# Swapping side chains on a nanobody against a Xanthomonas colicin D immunity domain protein

The starting design was a 122-residue nanobody modelled against a colicin D immunity protein domain-containing protein from Xanthomonas. Binding was never measured; all structures and outcomes here were computed predictions.

Target sequence: MSFPDQITLDESMKLCLLYFERALRSSVMSPEEIYEEFGAHSGVAWELRQELLCGEALIDWDGMAAEQKIAVSRFISILKDMPLSAFSGEGLKDLLDPSWDIFRESANSFMIKDDMEGAG

Starting binder: QVQLVESGGGLVQPGGSLRLSCAASGFIFVILRAGWYRQAPGKQRELVARFNFLGFFYYADSVKGRFTISGDNAKNTVYLQMNSLKPEDTAVYYCNALVVLDESSLSASKYWGQGTQVTVSS

Modelled complex:
């Protein structure tokens, strides 16, 4: 029983959040670290984008704070506006595209703020 | 701990079919993501097919329409049905899964199989 037919809606959304958070943590690593983390293949940038876009499910979830929903919505918007040059199937080179720097800066700033608050 | 074991590889003629299996040993609470990668000699490993628990599916362009990924929850097994095989599909195929082992922790771990050889040749 690996699927949500025995899982509450709330538990399902917490799993979605876990999945999205892992992708976000990967996105703030160096391009080389991301490339290796995803198995060093030509489509790594596209794969990372897919995982981050699964976060769209969280925007309508009552268990997420309004501020977090705004942050996720921003990440989704940035991802959807990124140029094709960031996803050209050239592996590590895609991750070096400047548009990933914009995303990474936003994601890193959000995660640093969250870690400081969580650590207390 | 979980181990992923691939099986079903082998030698097949062009146009033939194979079904790869990736069986998980041990208990899994939920599979968040599972997929198949392949690597031919001298080439980069590439993602072939993948799905996640939200119902998203991905297939590499080179295999669309020919390969199908699926799962069997009762057996903790992921399959890759490969039809209309071509010499270019020759590679070692690896299973990869991101899983949550324990409902109480909701902590995810990633596992790789050791690979199974697929050879498409006359």
């Amino acid at each position: 029983m690996s699927f949500p037919d025995q899982i509450t809606l709330d538990e399902s959304m917490k799993l979605c959040l876990l999945y999205f958070e892992r992708a976000l943590r990967s996105s703030v690593m160096s391009p080389e670290e991301i490339y290796e983390e995803f198995g060093a293949h030509s489509g790594v940038a596209w794969e990372l984008r897919q995982e981050l876009l699964c976060g769209e499910a969280l925007i309508d979830w009552d268990g997420m704070a309004a501020e977090q929903k705004i942050a996720v919505s921003r990440f989704i918007s940035i991802l959807k506006d990124m140029p094709l040059s960031a996803f050209s199937g050239e592996g590590l080179k895609d991750l070096l595209d400047p548009s990933w720097d914009i995303f990474r800066e936003s994601a890193n700033s959000f995660m640093i703020k969250d870690d400081m608050e969580g650590a207390g | 701990q979980v181990q992923l074991v691939e099986s079903g590889g082998g030698l097949v003629q062009p146009g033939g079919s194979l079904r790869l299996s990736c069986a998980a040993s041990g208990f899994i609470f939920v599979i968040l993501r599972a997929g198949w990668y392949r690597q031919a000699p001298g080439k980069q490993r590439e993602l072939v097919a993948r799905f996640n628990f939200l119902g998203f599916f991905y297939y590499a362009d080179s295999v669309k329409g020919r390969f199908t990924i699926s799962g069997d929850n009762a057996k903790n097994t992921v399959y890759l049905q490969m039809n209309s095989l071509k010499p270019e599909d020759t590679a070692v195929y690896y299973c990869n899964a991101l899983v949550v082992l324990d409902e109480s922790s909701l902590s995810a771990s990633k596992y790789w199989g050791q690979g199974t050889q697929v050879t498409v040749s006359s």

Residues were numbered sequentially along each chain, without an antibody numbering scheme. The binder's CDR1 loop lay over target Ile7, Leu15 and Tyr19, and its Arg33 formed a salt bridge with target Glu51. In CDR2, Phe53 rested against target Leu15, Cys16 and Tyr19, while Arg50 paired with target Glu47. CDR3 reached target Arg22 and Glu37, among other residues. Each trial made one or more swaps in the working design, meaning the best binder up to that point.

## Trial 1: glutamine in place of Ile31, glutamate in place of Ala108, tyrosine in place of Lys110

When these swaps were introduced, predicted binding stayed about the same. Glu108 formed a salt bridge with target Arg22, and Tyr110 hydrogen-bonded to that arginine, but the lysine's salt bridge to target Glu37 disappeared. Position 31 made no lasting contact either way. Gains and losses may have cancelled as the pose shifted, and the starting design was kept.

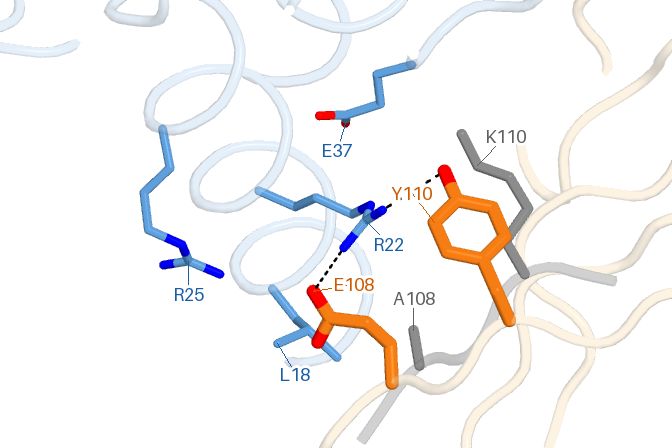
Glutamate in place of Ala108 and tyrosine in place of Lys110, with old side chains gray, new ones orange, and target Leu18, Arg22, Arg25 and Glu37 blue. Here and below, any dashes link polar atoms that lie close in one sampled model; the discussion ignores those that don't recur across predictions.

## Trial 2: proline in place of Leu32

Where proline stood in place of Leu32, predicted affinity fell sharply. The leucine had lain against target Leu15 and Tyr19, whereas the variant could not be placed reliably. Proline restricts the backbone and lacks an amide hydrogen, so it may have distorted CDR1.

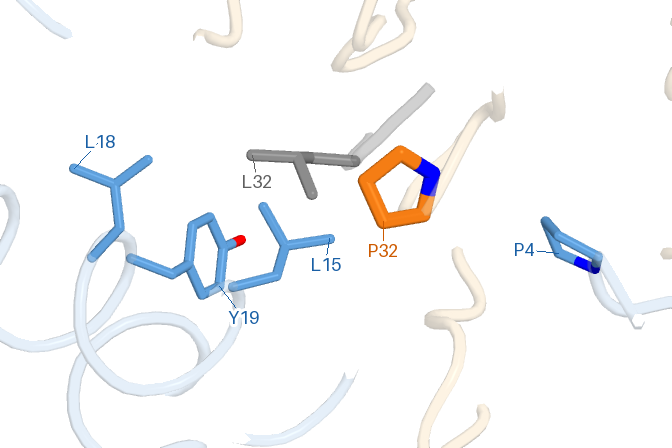
Proline in place of Leu32, with target Pro4, Leu15, Leu18 and Tyr19.

## Trial 3: glycine in place of Phe53, leucines in place of Ser107 and Ala108

This combination improved predicted affinity and became the working design. Gly53 exchanged the ring's packing for a backbone hydrogen bond to target Tyr19. Leu108 settled against target Leu18, which alanine had only grazed, while Leu107 found no stable partner.

The pose shifted: binder Leu32 gained its own backbone bond to target Tyr19, and binder Arg33 engaged target Glu37 and Phe38, although CDR1 lost packing against target Leu15. Removing the bulky ring plausibly let the loops reseat, but no swap was tested alone.

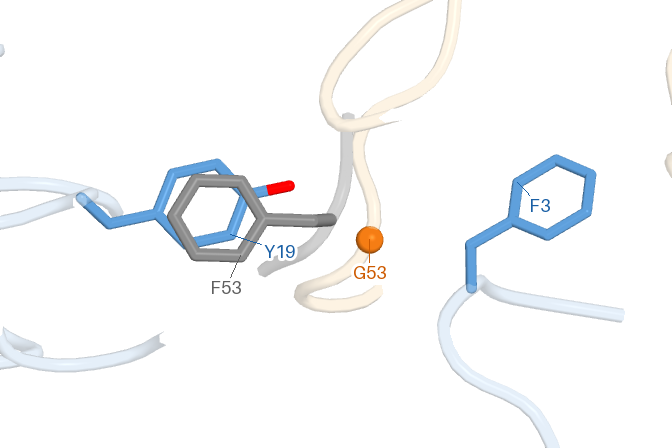
Glycine in place of Phe53, with the old binder laid onto the new pose beside target Phe3 and Tyr19.

## Trial 4: lysine in place of Phe56, proline in place of Leu98

Introducing this pair greatly lowered predicted affinity. Phe56 had leaned on target His41 and Glu47, and Leu98 on target Arg22. Neither replacement held a contact, and the binder adopted a different pose. Either loss, or proline's constraint on CDR3, could have been responsible.

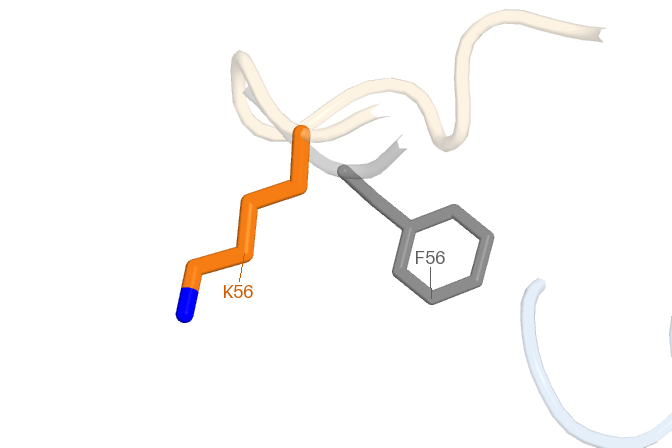
Lysine in place of Phe56, with the old binder laid onto the new pose and no target residue near enough to draw.

## Trial 5: aspartate in place of Arg50

Judged against the working design, aspartate in place of Arg50 gave much weaker predicted binding. The arginine had formed a salt bridge with target Glu47, hydrogen-bonded to the backbone of target Phe38, and packed against both. No dependable pose remained, probably because a short, negative side chain could not make those bonds and would repel the glutamate.

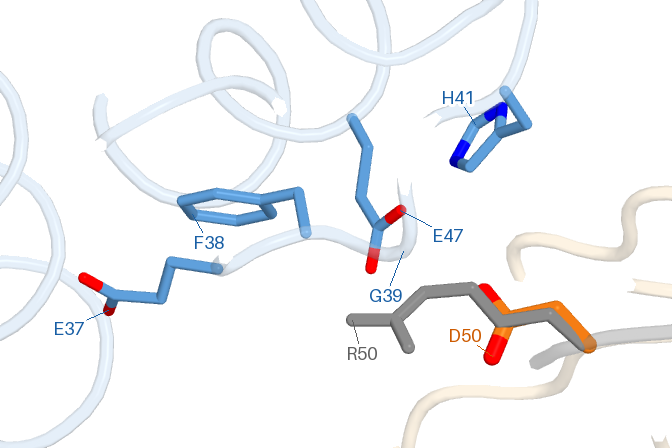
Aspartate in place of Arg50, overlaid on the earlier pose with target Glu37, Phe38, His41 and Glu47.

## Trial 6: phenylalanine in place of Leu32, arginine in place of Gly53, tyrosine in place of Phe56

The computed change in binding was a large decrease. Leu32 and Gly53 had both held target Tyr19 through their backbones, and Phe56 had covered target His41 and Glu47. All three replacements were larger, suggesting crowding, but the variant's placement was too uncertain to identify a cause.

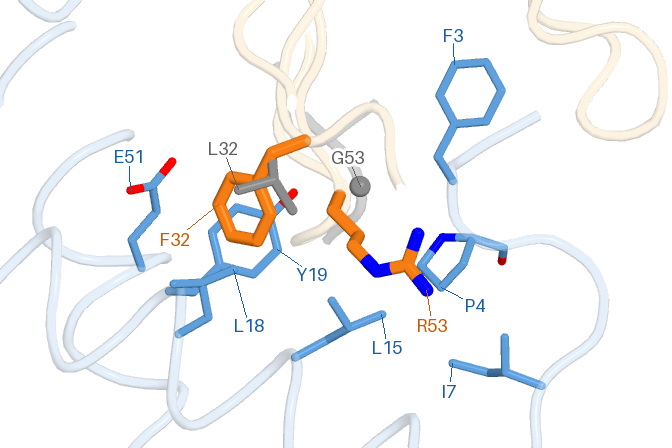
Phenylalanine in place of Leu32 and arginine in place of Gly53, overlaid on the earlier pose with target residues including Leu15, Tyr19 and Glu51.

## Trial 7: tryptophan in place of Arg50, proline in place of Leu54

With these swaps introduced, binding was predicted to weaken greatly. Trp50 lay against target Trp46, Glu47 and Gln50 but could not replace the salt bridge. Leu54 had nestled among target Tyr19, Gln50, Glu51 and Cys54, with a backbone bond to the glutamine; Pro54 merely brushed target Phe3. The pose shifted, and new contacts elsewhere apparently failed to compensate.

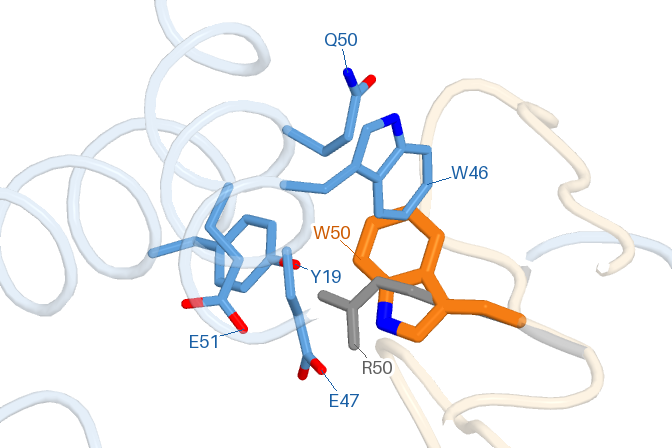
Tryptophan in place of Arg50, with the old binder laid onto the new pose near target Trp46, Glu47 and Gln50.

## Trial 8: isoleucine in place of Phe56

Where isoleucine stood in place of Phe56, modelled affinity dropped steeply. Without the ring against target His41 and Glu47, no convincing pose emerged. Since isoleucine is also hydrophobic, this single swap suggested that the flat shape or reach of phenylalanine mattered.

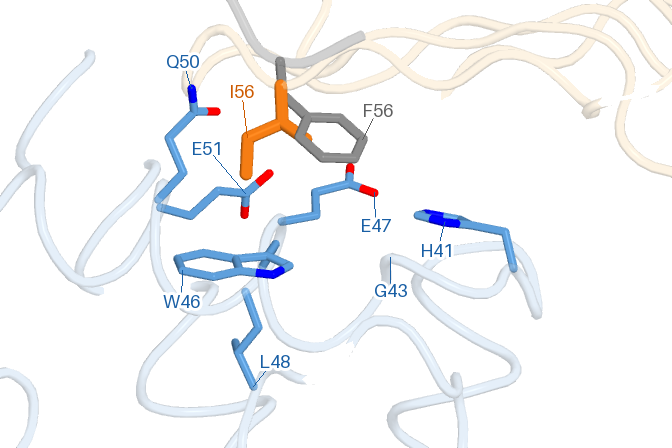
Isoleucine in place of Phe56, overlaid on the earlier pose with target residues including His41, Trp46 and Glu47.

## Trial 9: leucine in place of Phe57, histidine in place of Lys110

This pair weakened predicted affinity. Phe57 had only skimmed target Met1, and Leu57 held no contact; position 110 traded a faint touch on target Glu37 for one on target Arg22. These marginal contacts explained little. The cost may have been indirect, since binder Arg33 lost its salt bridge to target Glu37, and binder Arg50 and Leu108 lost packing.

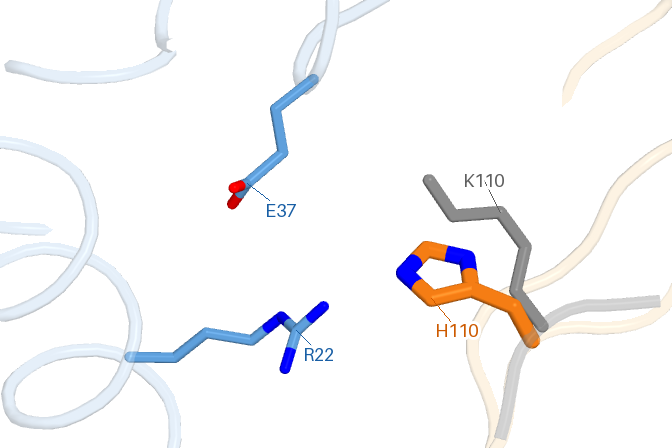
Histidine in place of Lys110, with target Arg22 and Glu37.

## Trial 10: glutamine in place of Asn52, tryptophan in place of Phe57

Introducing these swaps lowered predicted affinity severely. Asn52 had hydrogen-bonded to target Gln50, while Phe57 had scarcely reached target Met1. The longer amide may have spoiled that bond, or tryptophan may have disturbed CDR2; with no reliable pose, the two could not be distinguished.

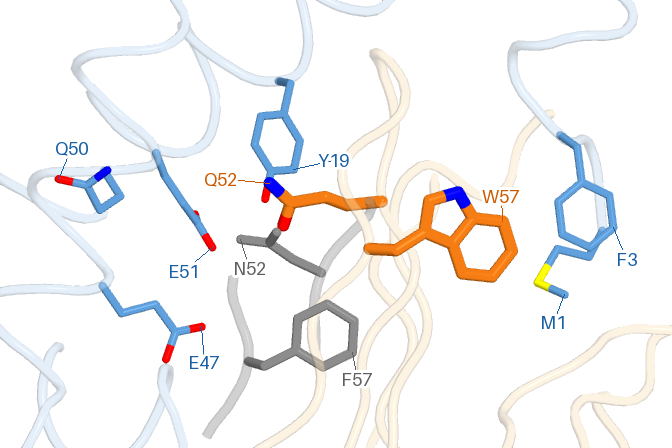
Glutamine in place of Asn52 and tryptophan in place of Phe57, with target residues including Met1, Tyr19 and Gln50.

## Trial 11: aspartate in place of Ser104, tyrosine in place of Leu108

Compared with the working design, this pair improved predicted binding, and both swaps were carried forward. Tyr108 kept the packing against target Leu18, extended it to target Arg22, and hydrogen-bonded to target Arg22 and Arg25. A ring bearing a hydroxyl seemed well suited to this mixed nonpolar and charged patch. Position 104 had no lasting contact before or after, though a contribution could not be excluded. Binder Phe29 and Val30 also gained contact with target Leu15.

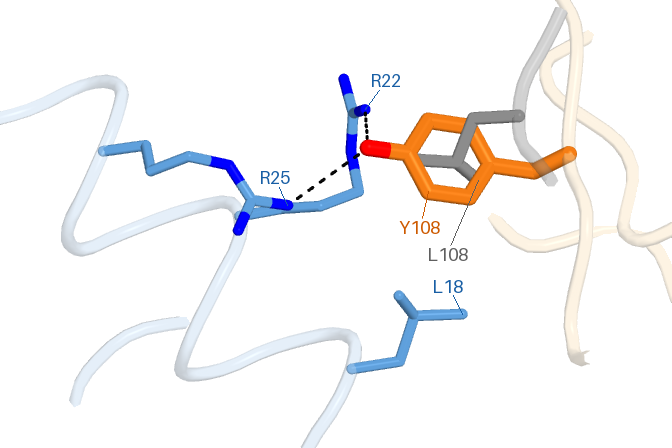
Tyrosine in place of Leu108, with target Leu18, Arg22 and Arg25.

## Trial 12: lysine in place of Val30, proline in place of Tyr58

The predicted effect on binding was a steep decrease. Val30 had touched target Pro4 and Leu15, and Tyr58 had rested on target His41. The variant had no trustworthy pose, perhaps because lysine put charge on a nonpolar patch or proline disrupted the binder's backbone.

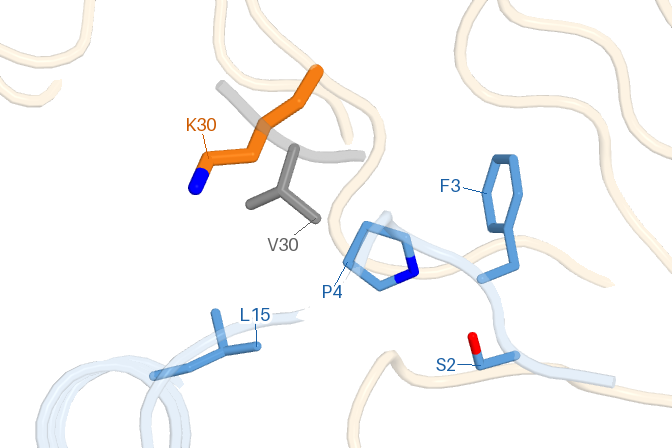
Lysine in place of Val30, with target Ser2, Phe3, Pro4 and Leu15.

## Trial 13: isoleucine in place of Glu103

When isoleucine was introduced in place of Glu103, predicted binding improved, and the swap joined the working design. The glutamate had sat near the equally negative target Glu11. Isoleucine instead packed against target Glu11, Lys14 and Leu15, probably relieving repulsion while adding nonpolar contact. Nearby, binder Asp104 gained a salt bridge to target Lys14, and binder Val100 and Leu106 met target Leu18, which binder Leu32 released.

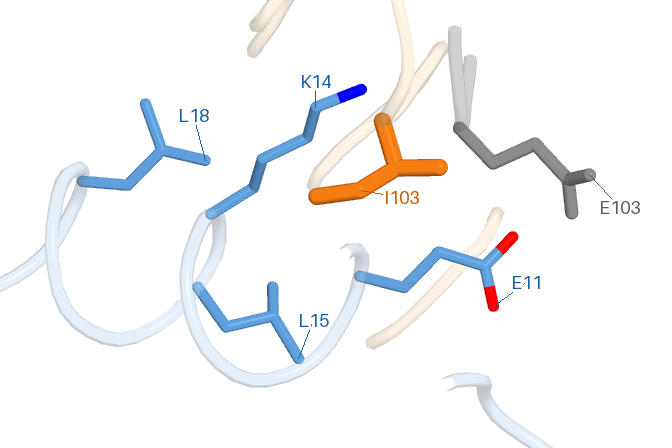
Isoleucine in place of Glu103, with target Glu11, Lys14, Leu15 and Leu18.

## Trial 14: phenylalanine in place of Leu54, serine in place of Phe56, glycine in place of Asp104

Where these swaps were made, computed affinity fell a long way. Phe54 retained target Tyr19 and Cys54 but lost target Gln50 and Glu51. Ser56 gave up the packing against target His41 and Glu47, and Gly104 the salt bridge to target Lys14. Given trial 8, losing Phe56 might alone have sufficed.

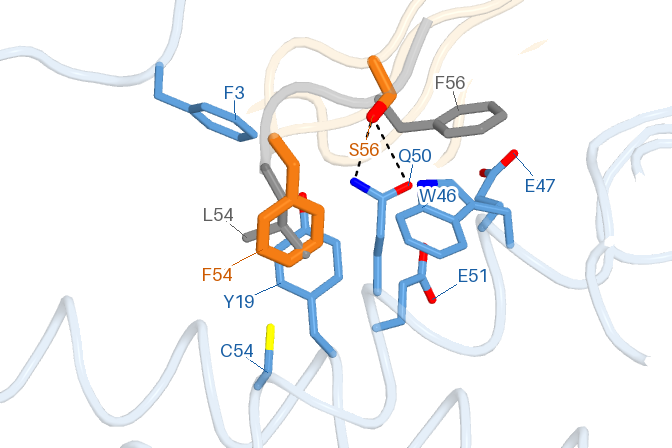
Phenylalanine in place of Leu54 and serine in place of Phe56, with target residues including Tyr19, Glu47, Gln50 and Cys54.

## Trial 15: isoleucine in place of Leu98, arginine in place of Tyr108

These swaps weakened predicted affinity. Ile98 touched target Arg22 as leucine had. Arg108 still reached target Leu18 but lost tyrosine's packing and hydrogen bond with target Arg22. Repulsion between the arginines was a plausible cause, though the swaps were not separated.

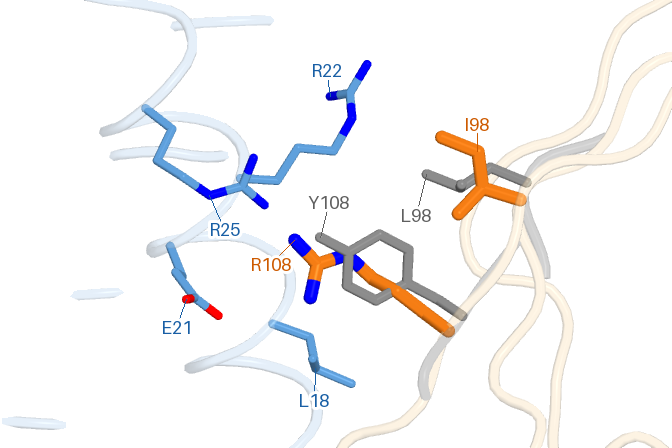
Arginine in place of Tyr108 and isoleucine in place of Leu98, with target Leu18, Glu21, Arg22 and Arg25.

## Trial 16: isoleucine in place of Val30, phenylalanine in place of Leu32, asparagine in place of Gly53

Introducing these swaps lowered predicted affinity. Ile30 lost contact with target Pro4, but Phe32 spread onto target Leu15, Leu18 and Arg22, and Asn53 packed against target Phe3 and Tyr19. Both backbone bonds to target Tyr19 survived. The contacts therefore did not explain the decline.

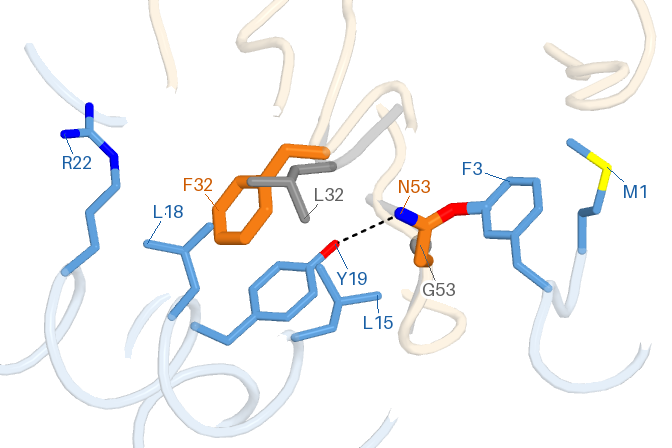
Phenylalanine in place of Leu32 and asparagine in place of Gly53, with target residues including Phe3, Leu15, Tyr19 and Arg22.

## The accumulated swaps

The best design came from trial 13 and was predicted to bind far better than the start. It carried glycine in place of Phe53, isoleucine in place of Glu103, aspartate in place of Ser104, leucine in place of Ser107 and tyrosine in place of Ala108.

Final binder: QVQLVESGGGLVQPGGSLRLSCAASGFIFVILRAGWYRQAPGKQRELVARFNGLGFFYYADSVKGRFTISGDNAKNTVYLQMNSLKPEDTAVYYCNALVVLDIDSLLYSKYWGQGTQVTVSS

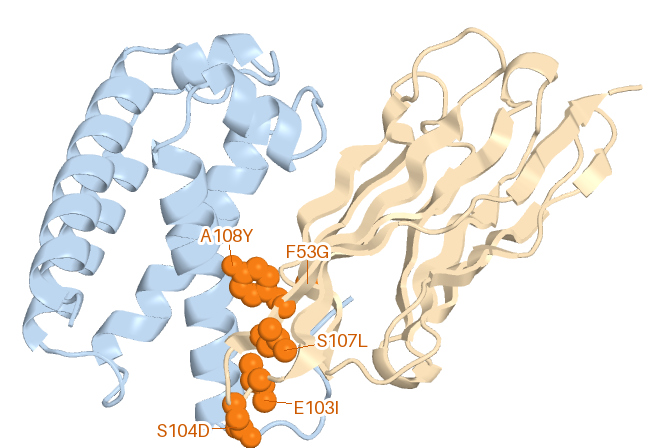
The final complex, with the target pale blue, the binder pale orange, and side chains that differ from the start as orange spheres.

The predictions favored a binder anchored through CDR2, with positive Arg50 facing target Glu47 and the ring of Phe56 against target His41 and Glu47. Single swaps supported both choices. On less direct evidence, they favored binder Asn52 and Leu54 beside target Gln50, and binder Leu32 and Gly53 offering their backbones to target Tyr19.

In CDR3, they favored a nonpolar residue at 103 against target Glu11, Lys14 and Leu15. Tyrosine at 108, spanning target Leu18 and Arg22, was favored together with aspartate at 104 near target Lys14; binder Leu107 had no evident role.

The predictions argued against acidic side chains at binder positions 50 and 103, removal of the ring at 56, and proline at 32. Combinations with proline at other contact positions, added bulk at 32 and 53, or positive charge at 30 or 108 were also disfavored.